Engineer: The target is translation initiation factor IF-3 from unclassified Armatimonadota, possibly just one domain of it.

Target sequence: MRLCKTRDRRRRSIEREARINDRIRVREVRLIGANGEQLGVVPTREALARAQEAALDLVEIAPTAAPPVCKIMDYGRFKFEQSKKDRDAQRKSRAGDLKGMRMSPKIGEHDFQVKARRVKEFLQEGNKVRVAMWFRGREMAHPKVGEVLLVRLAHLVADVGTVEGTPKLEGRNMIMILAPRKGHGP

Starting minibinder: GLEEELEELQEIYDEAYEVYMEAKNEFERQGPMDPNERKILRMWERLLAGLEEEIDEAMIEIERAQ

Predicted complex (target, then binder):
Amino acid sequence: MRLCKTRDRRRRSIEREARINDRIRVREVRLIGANGEQLGVVPTREALARAQEAALDLVEIAPTAAPPVCKIMDYGRFKFEQSKKDRDAQRKSRAGDLKGMRMSPKIGEHDFQVKARRVKEFLQEGNKVRVAMWFRGREMAHPKVGEVLLVRLAHLVADVGTVEGTPKLEGRNMIMILAPRKGHGP
Amino acid sequence: GLEEELEELQEIYDEAYEVYMEAKNEFERQGPMDPNERKILRMWERLLAGLEEEIDEAMIEIERAQ
């Protein structure tokens, strides 16, 4: 019973777009004040009134709790800062990373060139690239078909990348590691 | 079959050899090769040698099977 799409399903739609103010329909909430003070379980109408008096929003931060947990805050500012934090974390995690690229021994020329350009972009950004040639069934009888493509890729990106790990067959995959060329990149 | 396998290997070899020669000529034309370019050519050379061995083995197998 594995679900390929179970990753972050709890956080997908509902948690990214929190219910605020009039969208909170439960009778009672556990209220957290703007300064983080625990105000206990209060009627939702009272929580809304307090948020309005402070010229802030009532934001449902834990909808699955019983009762749901709500906090008084400036939701617009929160979303803006969270978006900036996510972009910054994404940018940092990309720099100096090991990027993945997968291809098939039966890849067409157009798709091969598309993937080669993406590999070149990763290398220009300062990332290593793990290129995986994925073999299926009888393709394992001739792994050198995939090796030809990997060595050809290494040649195509030689101006911006170097071969750190030469092609090696690991199970059903042939793996090559490319690193950014010294003196090229950011 | 065995003859189809041999033909496939020969096609792979011919394509690989053409690309190898083009790369070799390009690298040599640009002046002294750097270590990465030499590594790439050595990877091609090992790949071609391995294909030659597979082709030779396939021809032997065809001869045995008649």
């Amino acid at each position: 019973m594995r679900l390929c799409k179970t990753r972050d399903r709890r956080r997908r739609s509902i948690e990214r777009e929190a219910r605020i103010n009039d969208r909170i329909r439960v009778r009672e909430v556990r209220l957290i004040g703007a300064n983080g003070e625990q105000l206990g379980v209060v009627p939702t109408r009272e929580a809304l009134a307090r948020a309005q008096e402070a010229a802030l929003d009532l934001v449902e931060i834990a909808p699955t709790a019983a009762p749901p947990v709500c906090k008084i805050m400036d939701y617009g500012r929160f979303k803006f800062e969270q978006s900036k934090k996510d972009r910054d974390a994404q940018r940092k995690s990309r720099a100096g990373d090991l990027k993945g690229m997968r291809m098939s021994p039966k890849i067409g020329e157009h798709d091969f060139q598309v993937k080669a350009r993406r590999v070149k972009e990763f290398l220009q950004e300062g990332n290593k690239v793990r290129v995986a040639m994925w073999f299926r069934g009888r393709e394992m009888a001739h792994p050198k078909v995939g090796e030809v493509l990997l060595v050809r890729l290494a040649h195509l990106v030689a101006d911006v990348g170097t071969v750190e790990g030469t092609p090696k067959l690991e199970g059903r995959n042939m793996i090559m590691i490319l690193a950014p060329r010294k003196g090229h990149g950011p | 079959g065995l003859e189809e396998e041999l033909e496939e290997l020969q096609e792979i070899y011919d394509e690989a050899y053409e690309v190898y020669m083009e790369a070799k000529n390009e690298f040599e034309r640009q002046g002294p090769m750097d270590p990465n370019e030499r590594k790439i050519l050595r990877m091609w050379e090992r790949l071609l040698a391995g294909l030659e061995e597979e082709i030779d083995e396939a021809m032997i197998e065809i001869e045995r099977a008649q």

Analyst: All structures and binding outcomes here are computed predictions, not assay measurements.

Engineer: What does L47I do to the starting design?

Analyst: Predicted binding is far weaker, so the start remains the working design. Binder Leu47, in helix 2, rests against the target's Lys144, Glu147 and Val148, while the isoleucine variant cannot be placed with confidence. Branching next to the backbone may fit this spot poorly.

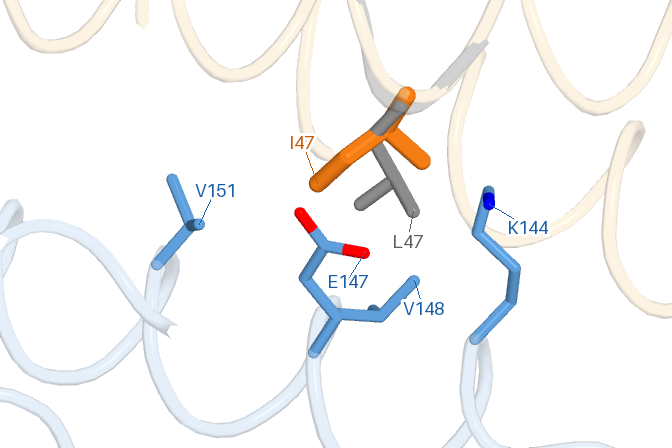
L47I beside target Lys144, Glu147, Val148 and Val151, with the old side chain gray, the new one orange and target residues blue. Throughout, dashed lines are the polar contacts of just the one model drawn; the text goes by what most predictions agree on, which may be fewer bonds.

Engineer: And I12T, in helix 1?

Analyst: It ranks better and becomes the working design. Ile12 touches target Val145, and threonine adds Val148. Binder Ala16 also reaches Val148, Glu8 forms a salt bridge with target Lys106, and Glu54 hydrogen-bonds to target His142. The smaller residue may let the helix settle closer.

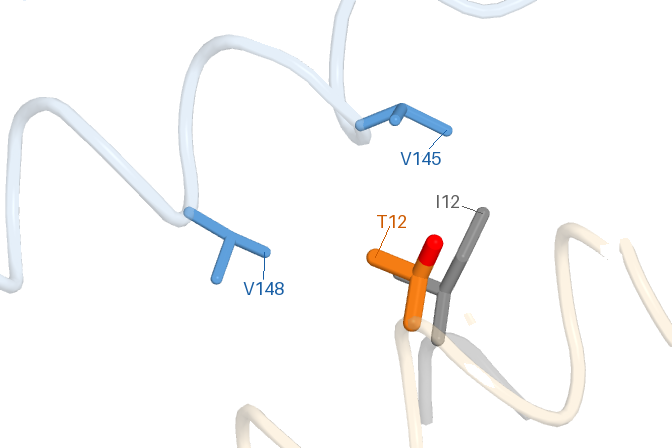
I12T with target Val145 and Val148.

Engineer: What about T12I/G50S?

Analyst: The pair ranks far lower and is dropped. Restoring isoleucine undoes the contacts that came with threonine. Binder Gly50 only grazes target Lys144, and serine hydrogen-bonds to it, but that is apparently no compensation.

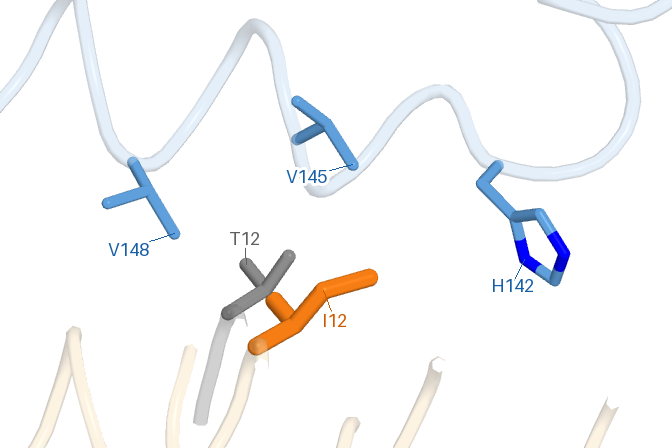
T12I with target His142, Val145 and Val148.

Engineer: How does E37L/W44F fare?

Analyst: It comes out ahead in the prediction, and both helix 2 edits carry forward. Glu37 has no lasting target contact, and leucine just brushes target His155. Trp44 lies against target Val148, Val151 and Arg152, whereas phenylalanine keeps only Val151. Binder Asn36 switches a backbone hydrogen bond from target Val163 to Ala158, and binder Phe27 leaves His155. These contacts don't explain the gain, and neither edit can be credited alone.

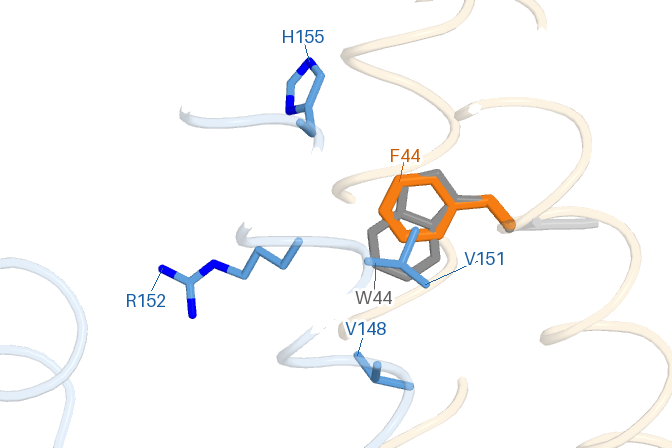
W44F with target Val148, Val151, Arg152 and His155.

Engineer: What happens with L9Y?

Analyst: It is predicted to diminish binding sharply, so Leu9 stays. Both side chains touch target His142, but with tyrosine, binder Glu54 loses its hydrogen bond to that histidine while leaning on target Lys144. The ring may crowd this end of the interface.

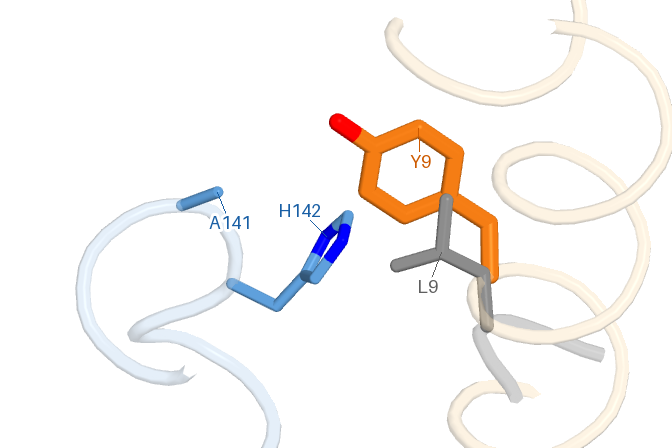
L9Y with target Ala141 and His142.

Engineer: And E8Y/L47F?

Analyst: It ranks much worse and is set aside. The edits remove binder Glu8, partner of target Lys106, along with the well-seated Leu47. No reliable pose emerges, and either edit could be responsible.

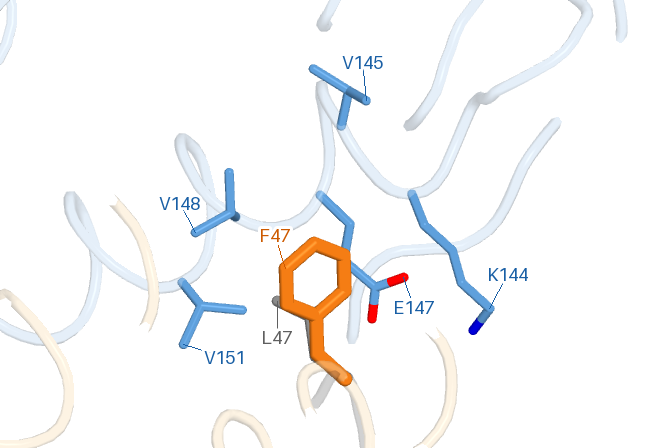
L47F with target Lys144, Val145, Glu147, Val148 and Val151.

Engineer: What does E5V/E15N do in helix 1?

Analyst: Predicted binding is much weaker, and neither is kept. Valine still touches target His142 but cannot make Glu5's hydrogen bond to it. Asparagine, shorter and neutral, loses Glu15's salt bridge to target Arg152. Binder Leu9 and Glu54 also let go of His142, and Glu8 of Lys106, suggesting a wider loosening.

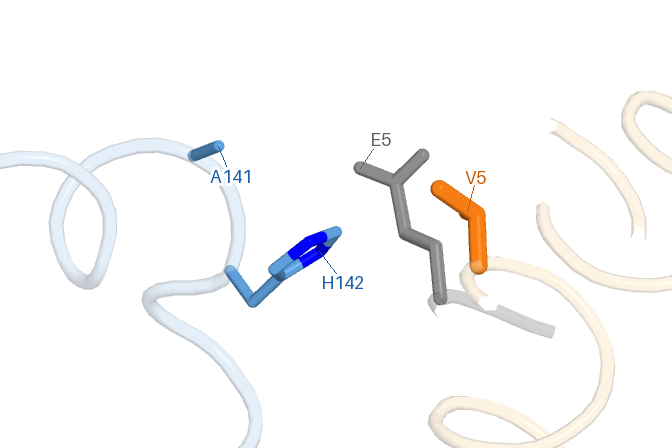
E5V with target Ala141 and His142.

Engineer: How about L37F/L47W?

Analyst: It falls far behind in the prediction, so both leucines remain. Binder Leu37 only skims target His155, while Leu47 sits against the target helix. The variant's placement is uncertain; tryptophan may be too bulky, though the phenylalanine could contribute.

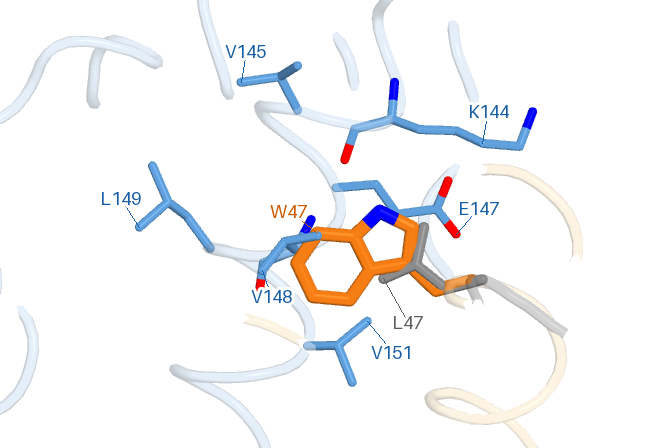
L47W, laid onto the working design's pose, with target Lys144, Glu147, Val148 and Val151.

Engineer: And A23Y/L47K?

Analyst: This ranks far lower and is discarded, with no trustworthy pose. Binder Ala23 touches target His155, perhaps leaving little room for a ring. Lysine at 47 could in principle pair with target Glu147, but it also brings charge beside Val148 and Lys144. The two effects cannot be separated.

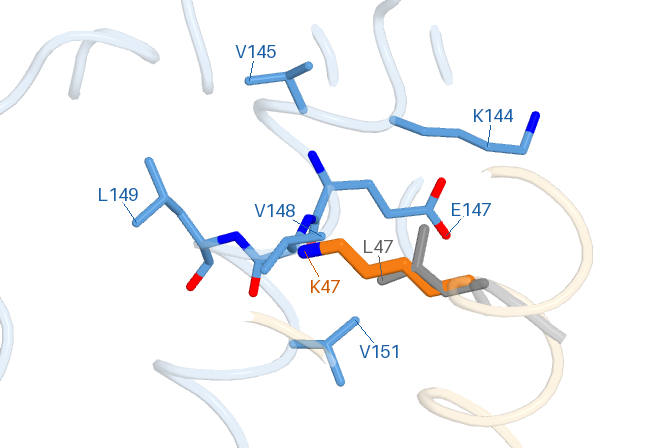
L47K, laid onto the working design's pose, with target Lys144, Glu147, Val148 and Val151.

Engineer: What comes of E26V/E54R?

Analyst: The pair is predicted to diminish binding greatly, so both glutamates stay. Binder Glu26 hydrogen-bonds to target His155, while Glu54 bonds to target His142 and pairs with Lys144. The variant has no dependable pose. Valine's side chain cannot hydrogen-bond, and arginine would plausibly repel the lysine.

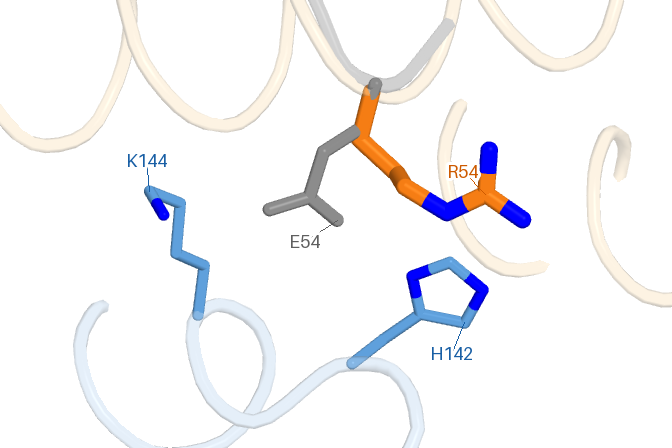
E54R, laid onto the working design's pose, with target His142 and Lys144.

Engineer: What about F44V?

Analyst: It ranks worse, and Phe44 is retained. Valine still meets target Val151, but binder Leu9 and Glu54 lose target His142, and Glu8 loses Lys106. The larger side chain may help set the binder's angle against the target.

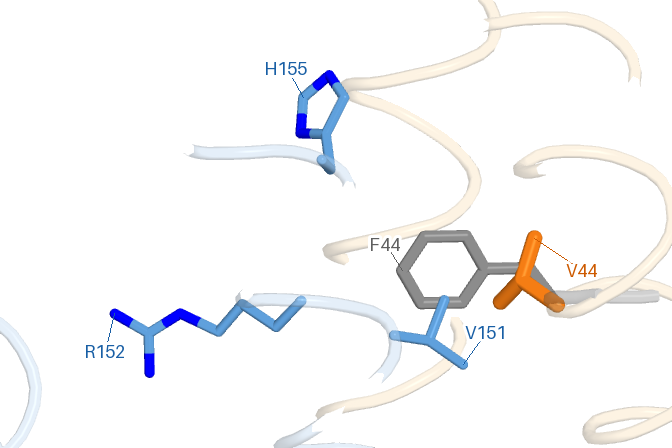
F44V with target Val151, Arg152 and His155.

Engineer: And L9T/N36Y?

Analyst: Predicted binding is weaker, so neither carries forward. Threonine gives up Leu9's contact with target His142. Tyrosine lies against target Thr162 and Arg181 but lacks Asn36's hydrogen bonds to the backbone of target Ala158 and Gly161, which suit a small amide. Binder Glu8 trades Lys106 for His142, and Glu15 loses Arg152, so several changes may share the cost.

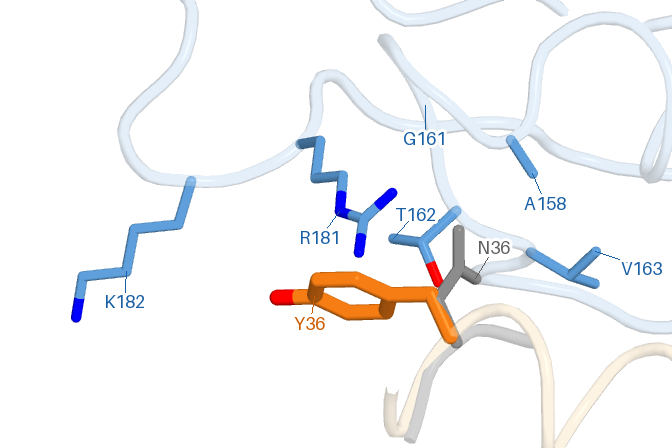
N36Y with target Ala158, Gly161, Thr162, Val163 and Arg181.

Engineer: How does I40L do?

Analyst: It ranks far worse, leaving Ile40 in place. Both residues sit in helix 2 against target Ala154 and His155, so the contacts don't account for the drop. Side-chain shape may matter here.

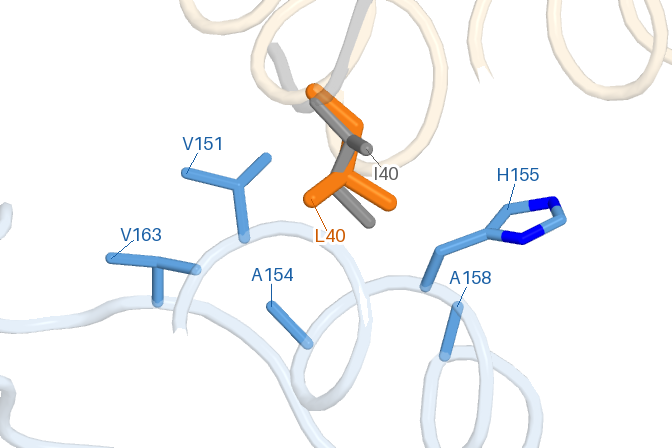
I40L with target Val151, Ala154, His155, Ala158 and Val163.

Engineer: What about M43S?

Analyst: Predicted binding is far weaker, and methionine stays. Binder Met43 reaches among target Val151, Val163, Thr166 and Pro167, a largely nonpolar patch between helix, strand and loop. The serine variant cannot be positioned reliably, probably because a short polar side chain leaves that space empty.

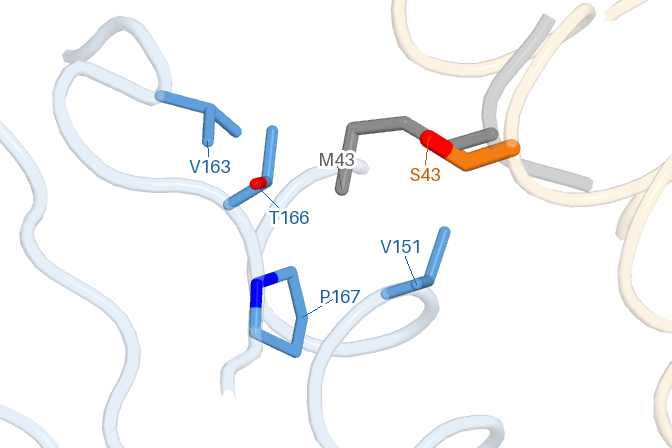
M43S with target Val151, Val163, Thr166 and Pro167.

Engineer: And E15Q/I40V?

Analyst: It comes out behind in the prediction and is not adopted. Neutral glutamine loses Glu15's salt bridge to target Arg152. Valine keeps Ile40's partners, target Ala154 and His155, with one carbon less, and binder Asn36 adds a hydrogen bond to target Thr162. Either the lost charge or the lost bulk could matter.

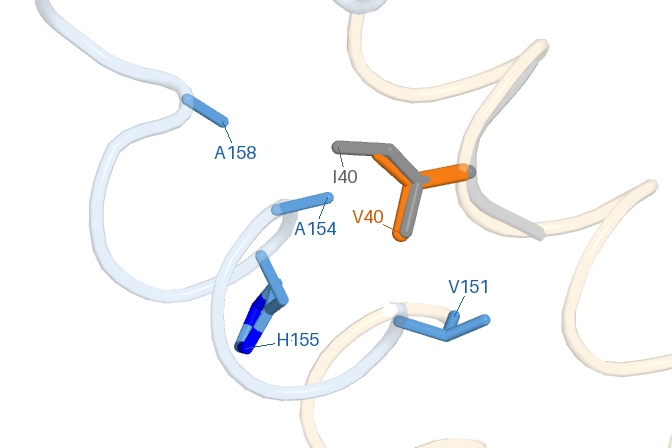
I40V with target Val151, Ala154, His155 and Ala158.

Engineer: What does M43T do?

Analyst: It ranks much lower, so the working design is unchanged. Threonine touches target Val151 but misses methionine's other partners, Val163, Thr166 and Pro167. Binder Leu47 picks up Val151, and Asn36 shifts a backbone bond from Ala158 to Val163. As with serine, the side chain seems too short.

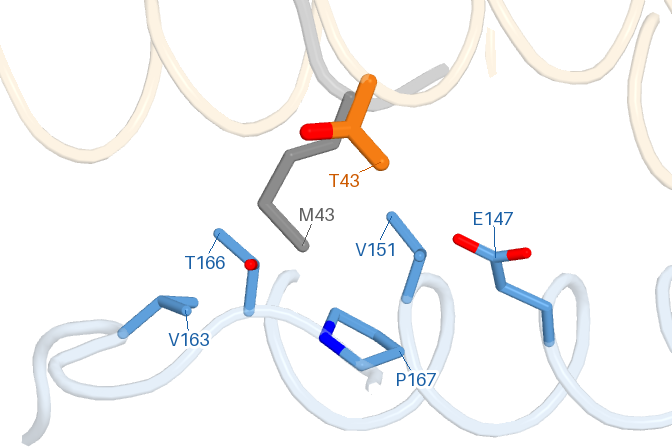
M43T with target Val151, Val163, Thr166 and Pro167.

Engineer: How does E8I/V19F fare?

Analyst: It is predicted to boost binding greatly, and both helix 1 edits are kept. Isoleucine exchanges Glu8's salt bridge to target Lys106 for contact with target His142. Val19 touches target Arg152, and phenylalanine extends to Val148 as well. Binder Leu9 leaves His142, Thr12 leaves Val148, and Glu15 loses its bridge to Arg152. Nonpolar packing may outweigh those salt bridges, though neither edit is isolated.

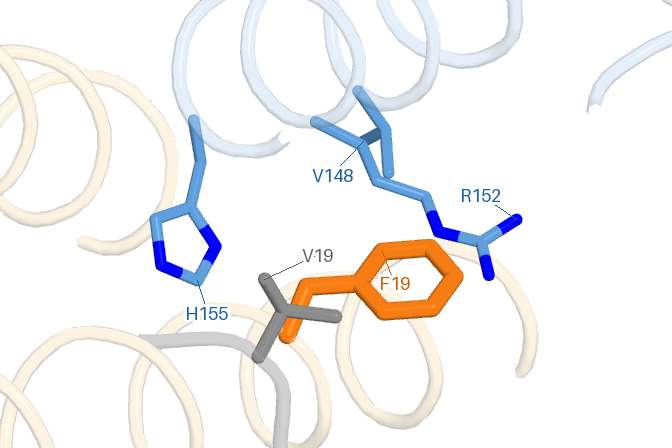
V19F with target Val148, Arg152 and His155.

Engineer: Which design is best overall?

Analyst: The one carrying E8I/I12T/V19F/E37L/W44F, which ranks far higher than the start and has a confidently predicted interface.

Final sequence: GLEEELEILQETYDEAYEFYMEAKNEFERQGPMDPNLRKILRMFERLLAGLEEEIDEAMIEIERAQ

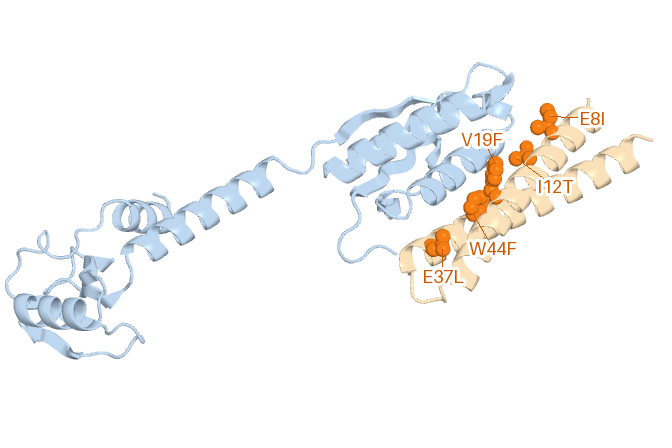
The whole final complex, with the target pale blue, the binder pale orange and side chains that differ from the start as orange spheres.

Engineer: What does this target want from a binder?

Analyst: The predictions favor a nonpolar core on binder helix 2, laid along the target helix from Lys144 to His155. They prefer leucine at 47, isoleucine at 40, a long methionine at 43 reaching toward target Val163 and Pro167, and phenylalanine over valine at 44. On helix 1 they favor small threonine at 12 and, as a pair, isoleucine at 8 against target His142 with phenylalanine at 19 over target Val148 and Arg152.

Around that core, the best design keeps polar partners: binder Glu5 for target His142, Glu26 for His155, Asp34 for Arg181, Glu54 for Lys144, and Asn36 and Lys39 for exposed target backbone. These are less certain individually, being edited only in pairs or not at all, and the salt bridges to target Lys106 and Arg152 look dispensable.

The predictions argue against short polar residues at 43, tyrosine at 9 and, more tentatively, bulk or positive charge at 47 and arginine at 54. They also warn against treating leucine and isoleucine as interchangeable, since that swap at either 40 or 47 makes predicted binding far weaker.